# Minibinder design against a Chloroflexota lumazine synthase

A phenylalanine in a glycine-rich loop was the most distinctive residue of this site, the only aromatic among small, polar and charged neighbors. It belonged to the target, 6,7-dimethyl-8-ribityllumazine synthase from Chloroflexota, an enzyme of riboflavin biosynthesis.

Target sequence: MANEIIGNLDGQNLRIGVIVSQFNETITARLLKGAREAADSHGIKEENITIVFVPGSFELPAAASKMLETSNWDAVVALGCVIRGETPHFDLVASESARGISEVSRKFGKPVIFGVLTTNNMDQALARSGGFAGNKGFDSMSTAIKMVGVFDGIEKFTNINGAAE

Starting binder, a helical miniprotein of 89 residues: MKASLESLEAAKKIFYRRGFEYRQSGKVDPAELAESFARLLESVGMNTAAKKLRELVRNDGDAESVFSYLTEVADELDDRVEALRRARR

Computed backbone of the complex, before any changes:
Amino acid sequence: MANEIIGNLDGQNLRIGVIVSQFNETITARLLKGAREAADSHGIKEENITIVFVPGSFELPAAASKMLETSNWDAVVALGCVIRGETPHFDLVASESARGISEVSRKFGKPVIFGVLTTNNMDQALARSGGFAGNKGFDSMSTAIKMVGVFDGIEKFTNINGAAE
Amino acid sequence: MKASLESLEAAKKIFYRRGFEYRQSGKVDPAELAESFARLLESVGMNTAAKKLRELVRNDGDAESVFSYLTEVADELDDRVEALRRARR
Repeated sequence: MANEIIGNLDGQNLRIGVIVSQFNETITARLLKGAREAADSHGIKEENITIVFVPGSFELPAAASKMLETSNWDAVVALGCVIRGETPHFDLVASESARGISEVSRKFGKPVIFGVLTTNNMDQALARSGGFAGNKGFDSMSTAIKMVGVFDGIEKFTNINGAAE
Repeated sequence: MKASLESLEAAKKIFYRRGFEYRQSGKVDPAELAESFARLLESVGMNTAAKKLRELVRNDGDAESVFSYLTEVADELDDRVEALRRARR
């Protein structure tokens, strides 16, 4: 029988950084609201949340890197919205912000969640930011909490099994 | 697929508004939700999606699973509308 490590939704004592792109502010404000609702429902105290605003989704990786360099955050949630047709470089912004967030997460060994909507139109973004399709911000915060638990579980499992030597 | 651009655009507007109204109502009957959207989709020739909605509920799908599939259908509907708009340009 395989060993299983599964994250949980216990947010008590977690310190979470939240970075919010100001581009498409109507949508990203809704994402932030969802993220804060998830944090509250999972026990994260407001004083343990720090919210940082950046001009656009391209700036999300640099801000995440700066936060993790300067303090001991348990996780970072990056929130943004990029809609095809609103920027002539949609594919570049979407791909580089995702790549950069993945790189920062691996560099610091901390969960850094890519909570960026990349949609073809405003209706799709609205549906996913508190519309009928749920809230990407809520789901991203929930994922951050779960991933902290996954990382902790991996470290504890390894320490227990490694200690026998 | 035989629906005009105008009928697809009208169905899209209804789809998004109705989805939001159902989500806001709180307790949602999965069968009522699925049937309401299945009929809308049939009116514009999206019969495969309508059939899958009804099958979801027959297989004990809850409202969240129906909303999840509706998100995929909304994306397909958006794509069809955009394809027809491009053909007219």

Nothing was measured experimentally; all structures and binding effects were computed predictions. A script chose the substitutions, and each mutant was built on the current lead and compared with it.

## The binder's first and fourth helices

The first mutant combined G19K in helix 1 with D79Y in helix 4. The starting design had no reliable placement on the target, so neither original residue had assignable contacts. For this pair, the model expected binding to fall. The mutant could not be placed reliably either, which left the loss unexplained, and both substitutions were dropped.

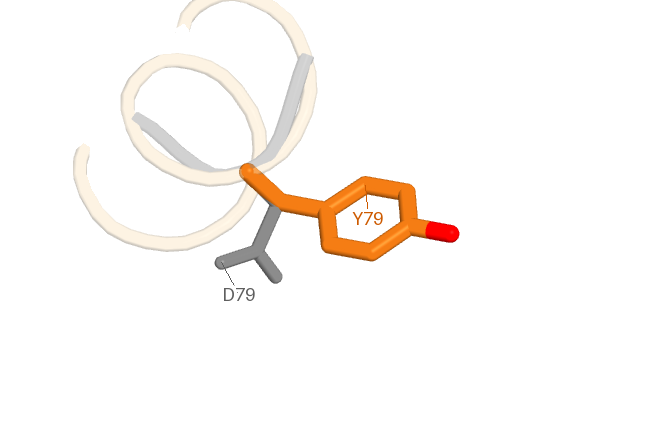
D79Y, with the old binder overlaid on the new pose, the old side chain gray and the new one orange; target residues, blue in close-ups, were too distant to draw. Each close-up shows one of several predicted models, with close polar atoms joined by dashes; a bond that most other predictions lack is treated as absent in the text.

F20N replaced a helix 1 phenylalanine, its contacts likewise unknown, with a small amide. It probably left the binder holding the target more tightly, according to the prediction, and the mutant became the current lead. A defined pose emerged, with binder N20 hydrogen-bonded to the backbone of target F132. An exposed loop backbone offers polar groups that an amide can satisfy and a phenyl ring cannot, which may explain the gain.

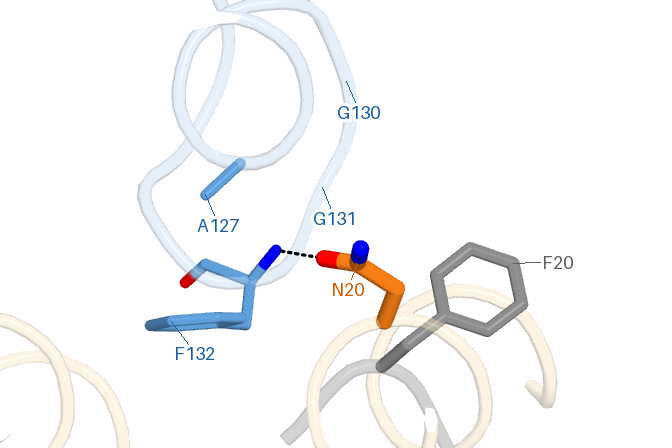
F20N beside target A127, G130, G131 and F132.

N20G removed that amide, the partner of the target's F132 backbone. The predicted direction for binding was downward. The pose became uncertain again, and N20 stayed. Since both phenylalanine and glycine fared worse, asparagine seemed to offer more than relief from bulk, although glycine may also have loosened the helix.

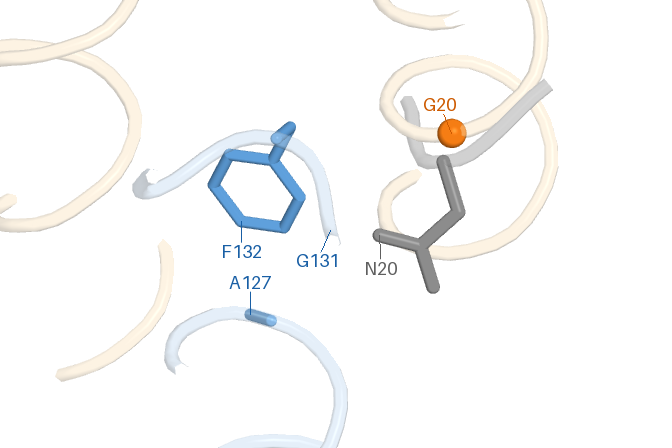
N20G beside target A127, G131 and F132.

D78G removed a helix 4 carboxylate that hydrogen-bonded to target N121 and Q124. The model expected binding to weaken. No dependable pose remained, and D78 was kept. Losing an acceptor for two target amides was a plausible cause, as was the flexibility glycine brings to a helix.

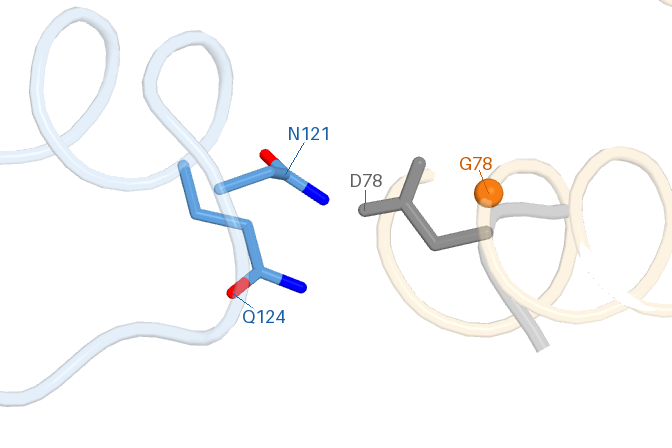
D78G with target N121 and Q124.

## Helix 1 along the target's helix and loop

Y16D put an acid in place of a binder tyrosine that lay against target D123, A127 and F132. In the prediction, this probably left the binder holding far less tightly. The mutant had no trustworthy placement and was discarded. Aspartate likely could not cover the surface that the ring had spanned, and it would have brought negative charge close to target D123.

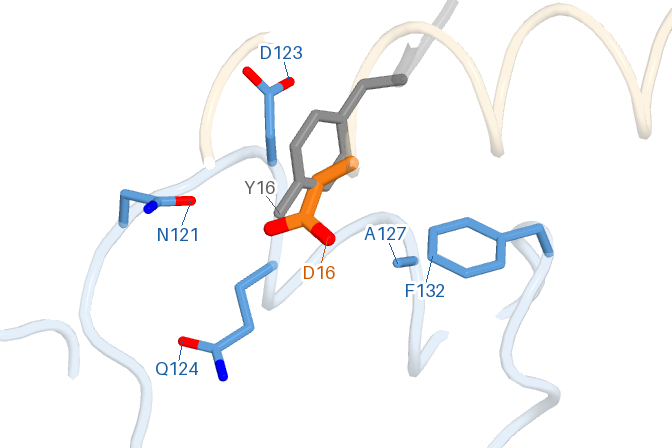
Y16D with target N121, D123, Q124, A127 and F132.

K12R exchanged one positive side chain for another where the binder's lysine only grazed target N121 and D123. Computed binding showed no clear movement either way, and the current lead stood. R12 brushed target N120 and Q124. Elsewhere, binder Y16 gained a hydrogen bond to target R128, and binder R17 a salt bridge to target D123. Binder N20 switched from the target's F132 backbone to its D123 backbone, while binder R23 lost its own bond to F132. These gains and losses may have cancelled.

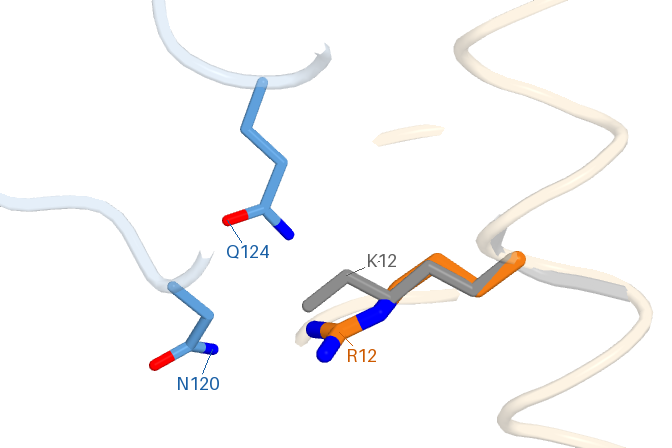
K12R with target N120 and Q124, the old binder overlaid on the new pose.

F15Y added a hydroxyl to a binder ring that rested against target F132. For this substitution, the model expected binding to drop. The pose was no longer well defined, and F15 was retained. The hydroxyl may have crowded the aromatic contact or been buried without a polar partner.

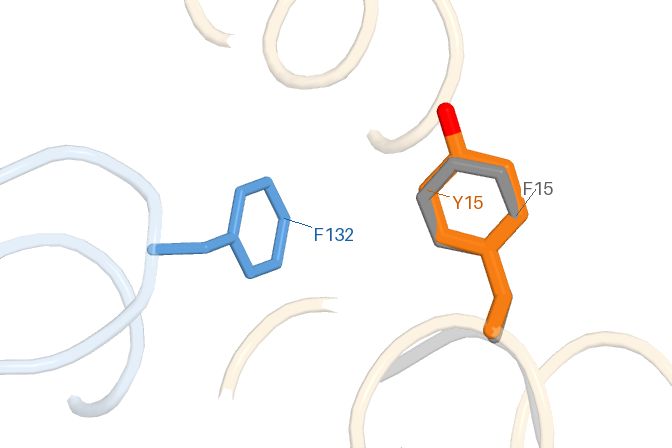
F15Y beside target F132.

## Around the target's phenylalanine

G19A and L33I came together. Binder G19 had made only glancing contact with target F132, and L33, in helix 2, had no consistent target partner. The pair probably loosened binding, as modelled, and was not kept. Binder A19 now pressed against target F132 and binder K12 formed a salt bridge with target D123, but binder Y16 and R23 lost their packing with target A127 and G131, respectively. The added methyl may have held the loop away, though its effect could not be separated from that of L33I.

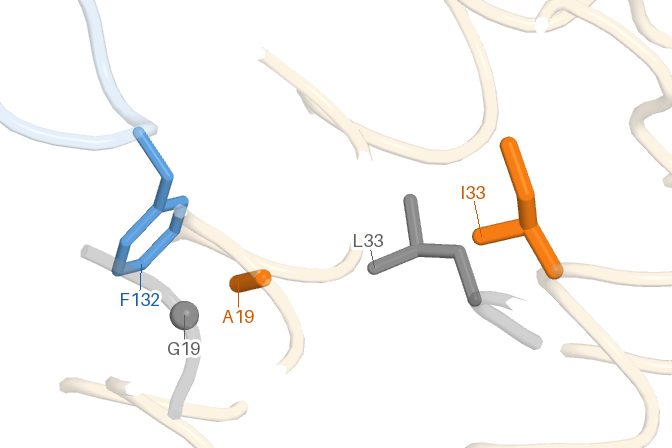
The G19A and L33I mutant, with target F132.

The next mutant paired R23F with F67N. Binder R23 had lain against target G131 and F132 and hydrogen-bonded to the latter's backbone, while binder F67 met F132 from helix 4. Predicted binding moved downward, so neither was carried forward. In a shifted pose, F23 still covered both loop residues, but N67 scarcely reached F132 and binder A74 lost it. Binder N20 moved its hydrogen bond to the target's D123 backbone and leaned on F132, and binder Y16 bonded to target R128. Removing the ring at position 67 was a plausible cause, but neither substitution was tested alone.

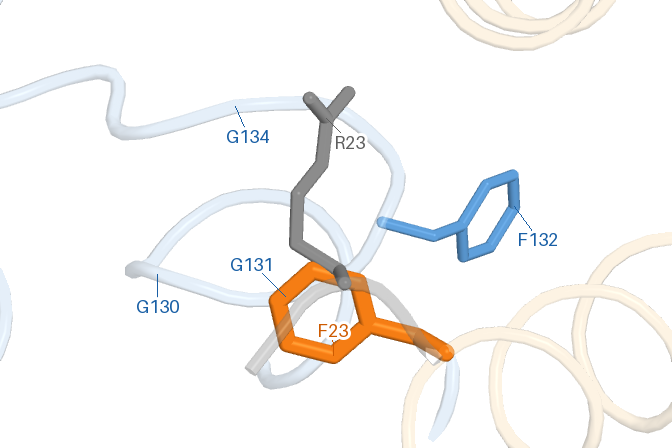
R23F with target G130, G131, F132 and G134.

Q24G removed a helix 1 side chain that had no lasting contact with the target. The model expected binding to hold, and the current lead was unchanged. G24 had no regular partner either. Binder Y16 again bonded to target R128, and binder N20 engaged target A127 and the D123 backbone, while target F132 lost its bonds to binder N20 and R23 and its contact with A74. The interface appeared to have two arrangements of similar merit.

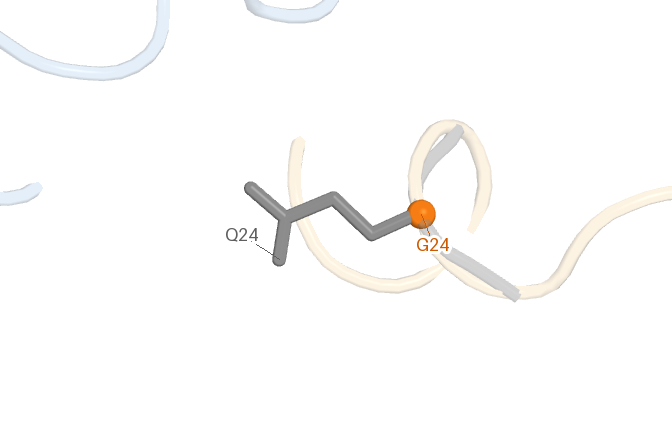
Q24G, the old binder overlaid on the new pose, with no target residue near enough to draw.

N20S and D75T altered both contacting helices. Binder N20 had bonded to the target's F132 backbone, and binder D75 had made a hydrogen bond to target Q124 and a salt bridge to R128. Together they probably left binding far weaker, by the model's estimate. The mutant lacked a credible pose and was set aside. Serine has less reach than asparagine and threonine cannot form a salt bridge, so either or both could have been responsible.

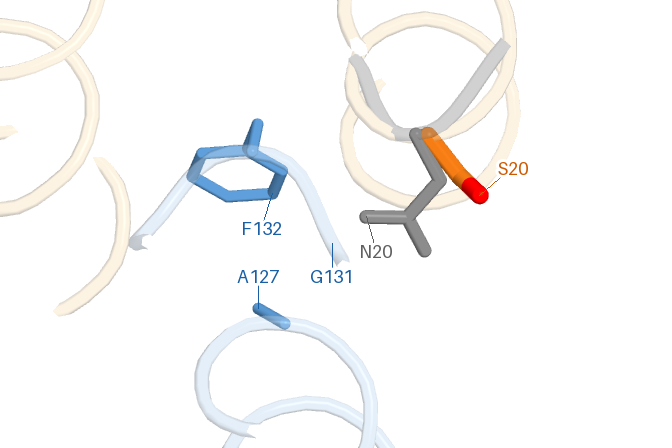
N20S with target A127, G131 and F132, the mutant overlaid on the earlier design's pose.

R23Y replaced the binder arginine that lay along target G131 and F132 and bonded to the F132 backbone. The predicted direction for binding was steeply upward, and this mutant became the current lead. Y23 covered the same two residues in a shifted pose. Binder Y16 gained the bond to target R128, and binder N20 traded its F132 backbone bond for one to the target's D123 backbone, adding contact with A127. Binder A74 left target F132, and binder D78 lost its bond to target Q124.

A flat ring likely suited the exposed glycine and neighboring phenylalanine better than a flexible, charged chain did. The rearranged hydrogen bonds alone were an unlikely explanation, having appeared earlier without benefit. Phenylalanine had been tried here only alongside F67N, so the value of the tyrosine hydroxyl remained unknown.

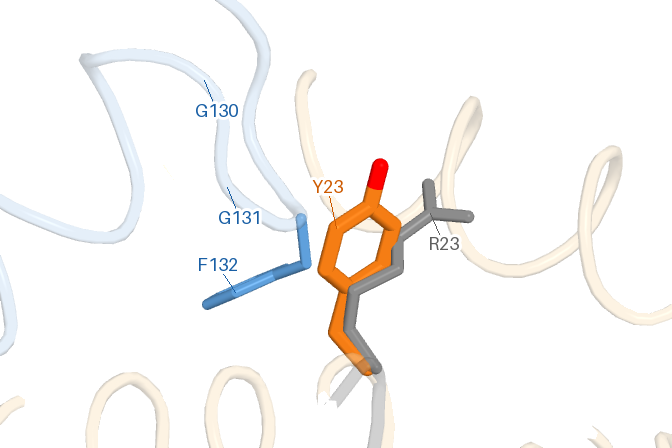
R23Y with target G130, G131 and F132, the old binder overlaid on the new pose.

## The two-helix face and its surroundings

V73A trimmed a helix 4 valine that had no persistent contact with the target. For this substitution, the model expected binding to fall sharply, and V73 stayed. A73 did not engage the target either, yet the interface largely reverted. Binder Y16 lost target R128, and binder N20 left target D123 and A127 to bond with the F132 backbone. Binder A74 and D78 picked up target F132 and N121, respectively. The valine may have supported the packing that positioned the binder's helices, though the contacts did not explain the size of the loss.

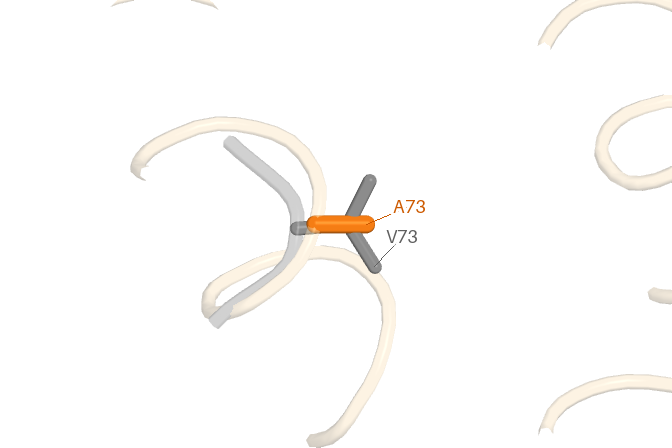
V73A, the old binder overlaid on the new pose, with no target residue near enough to draw.

Y16H and N20K were made together. Binder Y16 had spanned target D123, Q124, A127 and F132 and bonded to R128, while binder N20 had bonded to the target's D123 backbone and touched A127 and F132. The pair probably left the binder far less tightly bound in the model, and was rejected. No reliable pose survived. Histidine lacks tyrosine's reach and lysine may have been too long for the asparagine's place, but their shares of the loss were unresolved.

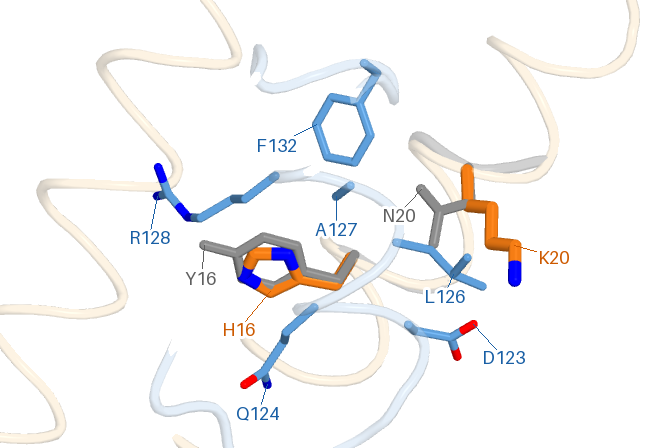
Y16H and N20K with target D123, Q124, L126, A127, R128 and F132, the mutant overlaid on the earlier design's pose.

R86E reversed a charge near the end of helix 4, where the arginine had no regular target partner. Predicted binding went neither clearly up nor down, and the substitution was not adopted. E86 also stayed clear of the target, which likely explained why either charge was tolerated.

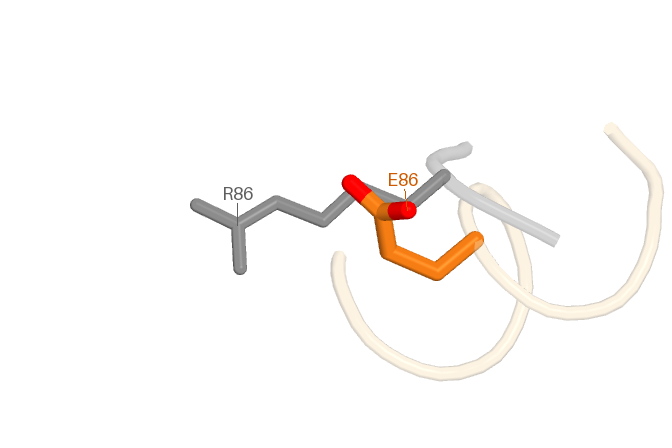
R86E, with no target residue near enough to draw.

S7E and K12S changed the early part of helix 1. Binder S7 had no sustained target contact, and K12 only skimmed target N120 and Q124. For this pair, the model expected binding to rise, and both entered the current lead. Neither new side chain engaged the target consistently, but binder D78 regained its hydrogen bond to target Q124 and binder R85 formed one to target N120. A shorter residue at position 12 may have made room for helix 4, or the more negative charge may have helped; neither substitution could be credited alone.

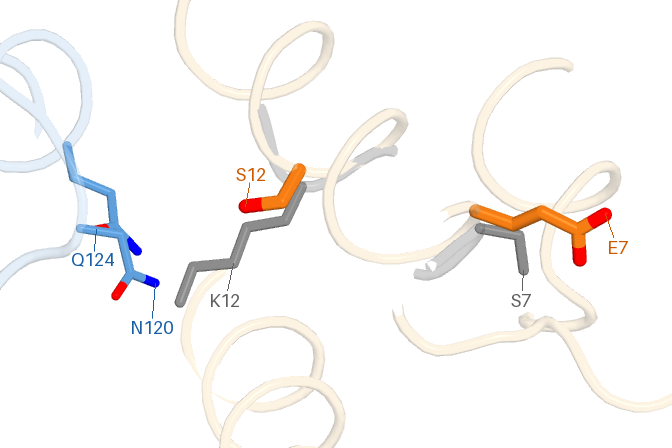
K12S and S7E with target N120 and Q124.

I14L swapped a helix 1 isoleucine, which had no stable target contact, for its isomer. It probably left binding just as tight, by the prediction, and was not carried forward. L14 likewise stayed off the interface, where a hydrophobic residue of equal size presumably served equally well.

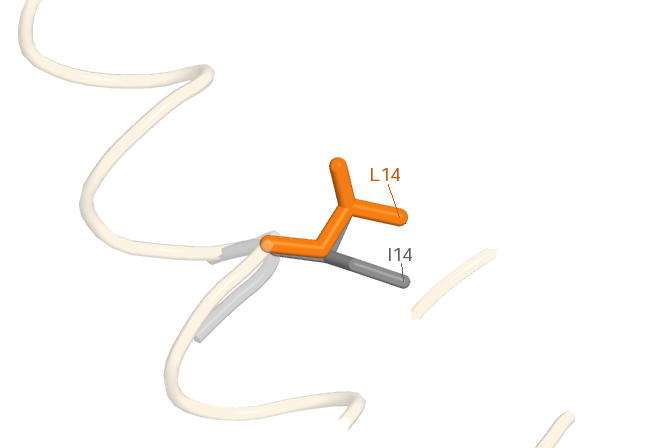
I14L, with no target residue near enough to draw.

## The interface as a whole

The best design carried S7E, K12S, F20N and R23Y. It was predicted to bind far better than the start, with a confidently modelled interface.

Final sequence: MKASLEELEAASKIFYRRGNEYYQSGKVDPAELAESFARLLESVGMNTAAKKLRELVRNDGDAESVFSYLTEVADELDDRVEALRRARR

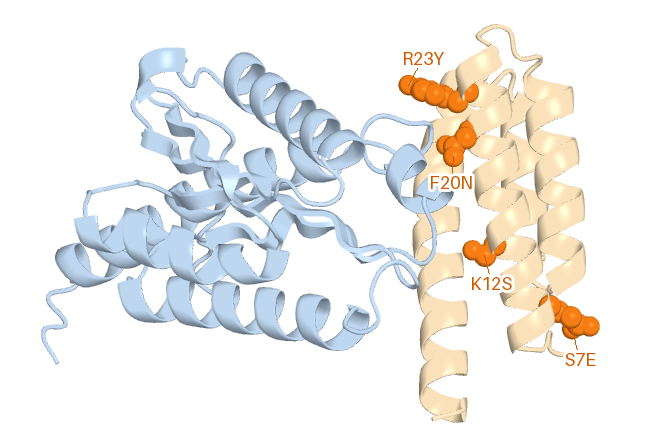
The final complex, with the target pale blue, the binder pale orange and side chains that differed from the start as orange spheres.

The predictions favored enclosing target F132 in aromatic and hydrophobic side chains: binder F15, Y16 and Y23 from helix 1, and F67 and L70 from helix 4. Phenylalanine was preferred to tyrosine at position 15, whereas tyrosine suited position 16, where it reached target R128, and position 23, where it covered target G131. Position 20 did best with asparagine, a compact amide that finally bonded to target D123 while touching A127 and F132.

Around this center, the favored design matched the target's polar groups. Binder D75 and D78 paired with target R128, and D78 also with target Q124. Binder R17 paired with target D123, binder E82 with target R84, and binder T71 bonded to the target's F132 backbone, although these three positions were never varied. Binder R85 and R89 lay near the like charge of target R84, a possible liability that went untested.

The predictions argued against glycine at binder positions 20 or 78, phenylalanine at 20, aspartate at 16, and shrinking V73 despite its lack of target contact. On the weaker evidence of paired substitutions, they also favored keeping glycine at 19, a ring at 67 and an acid at 75, along with serine at 12 accompanied by glutamate at 7.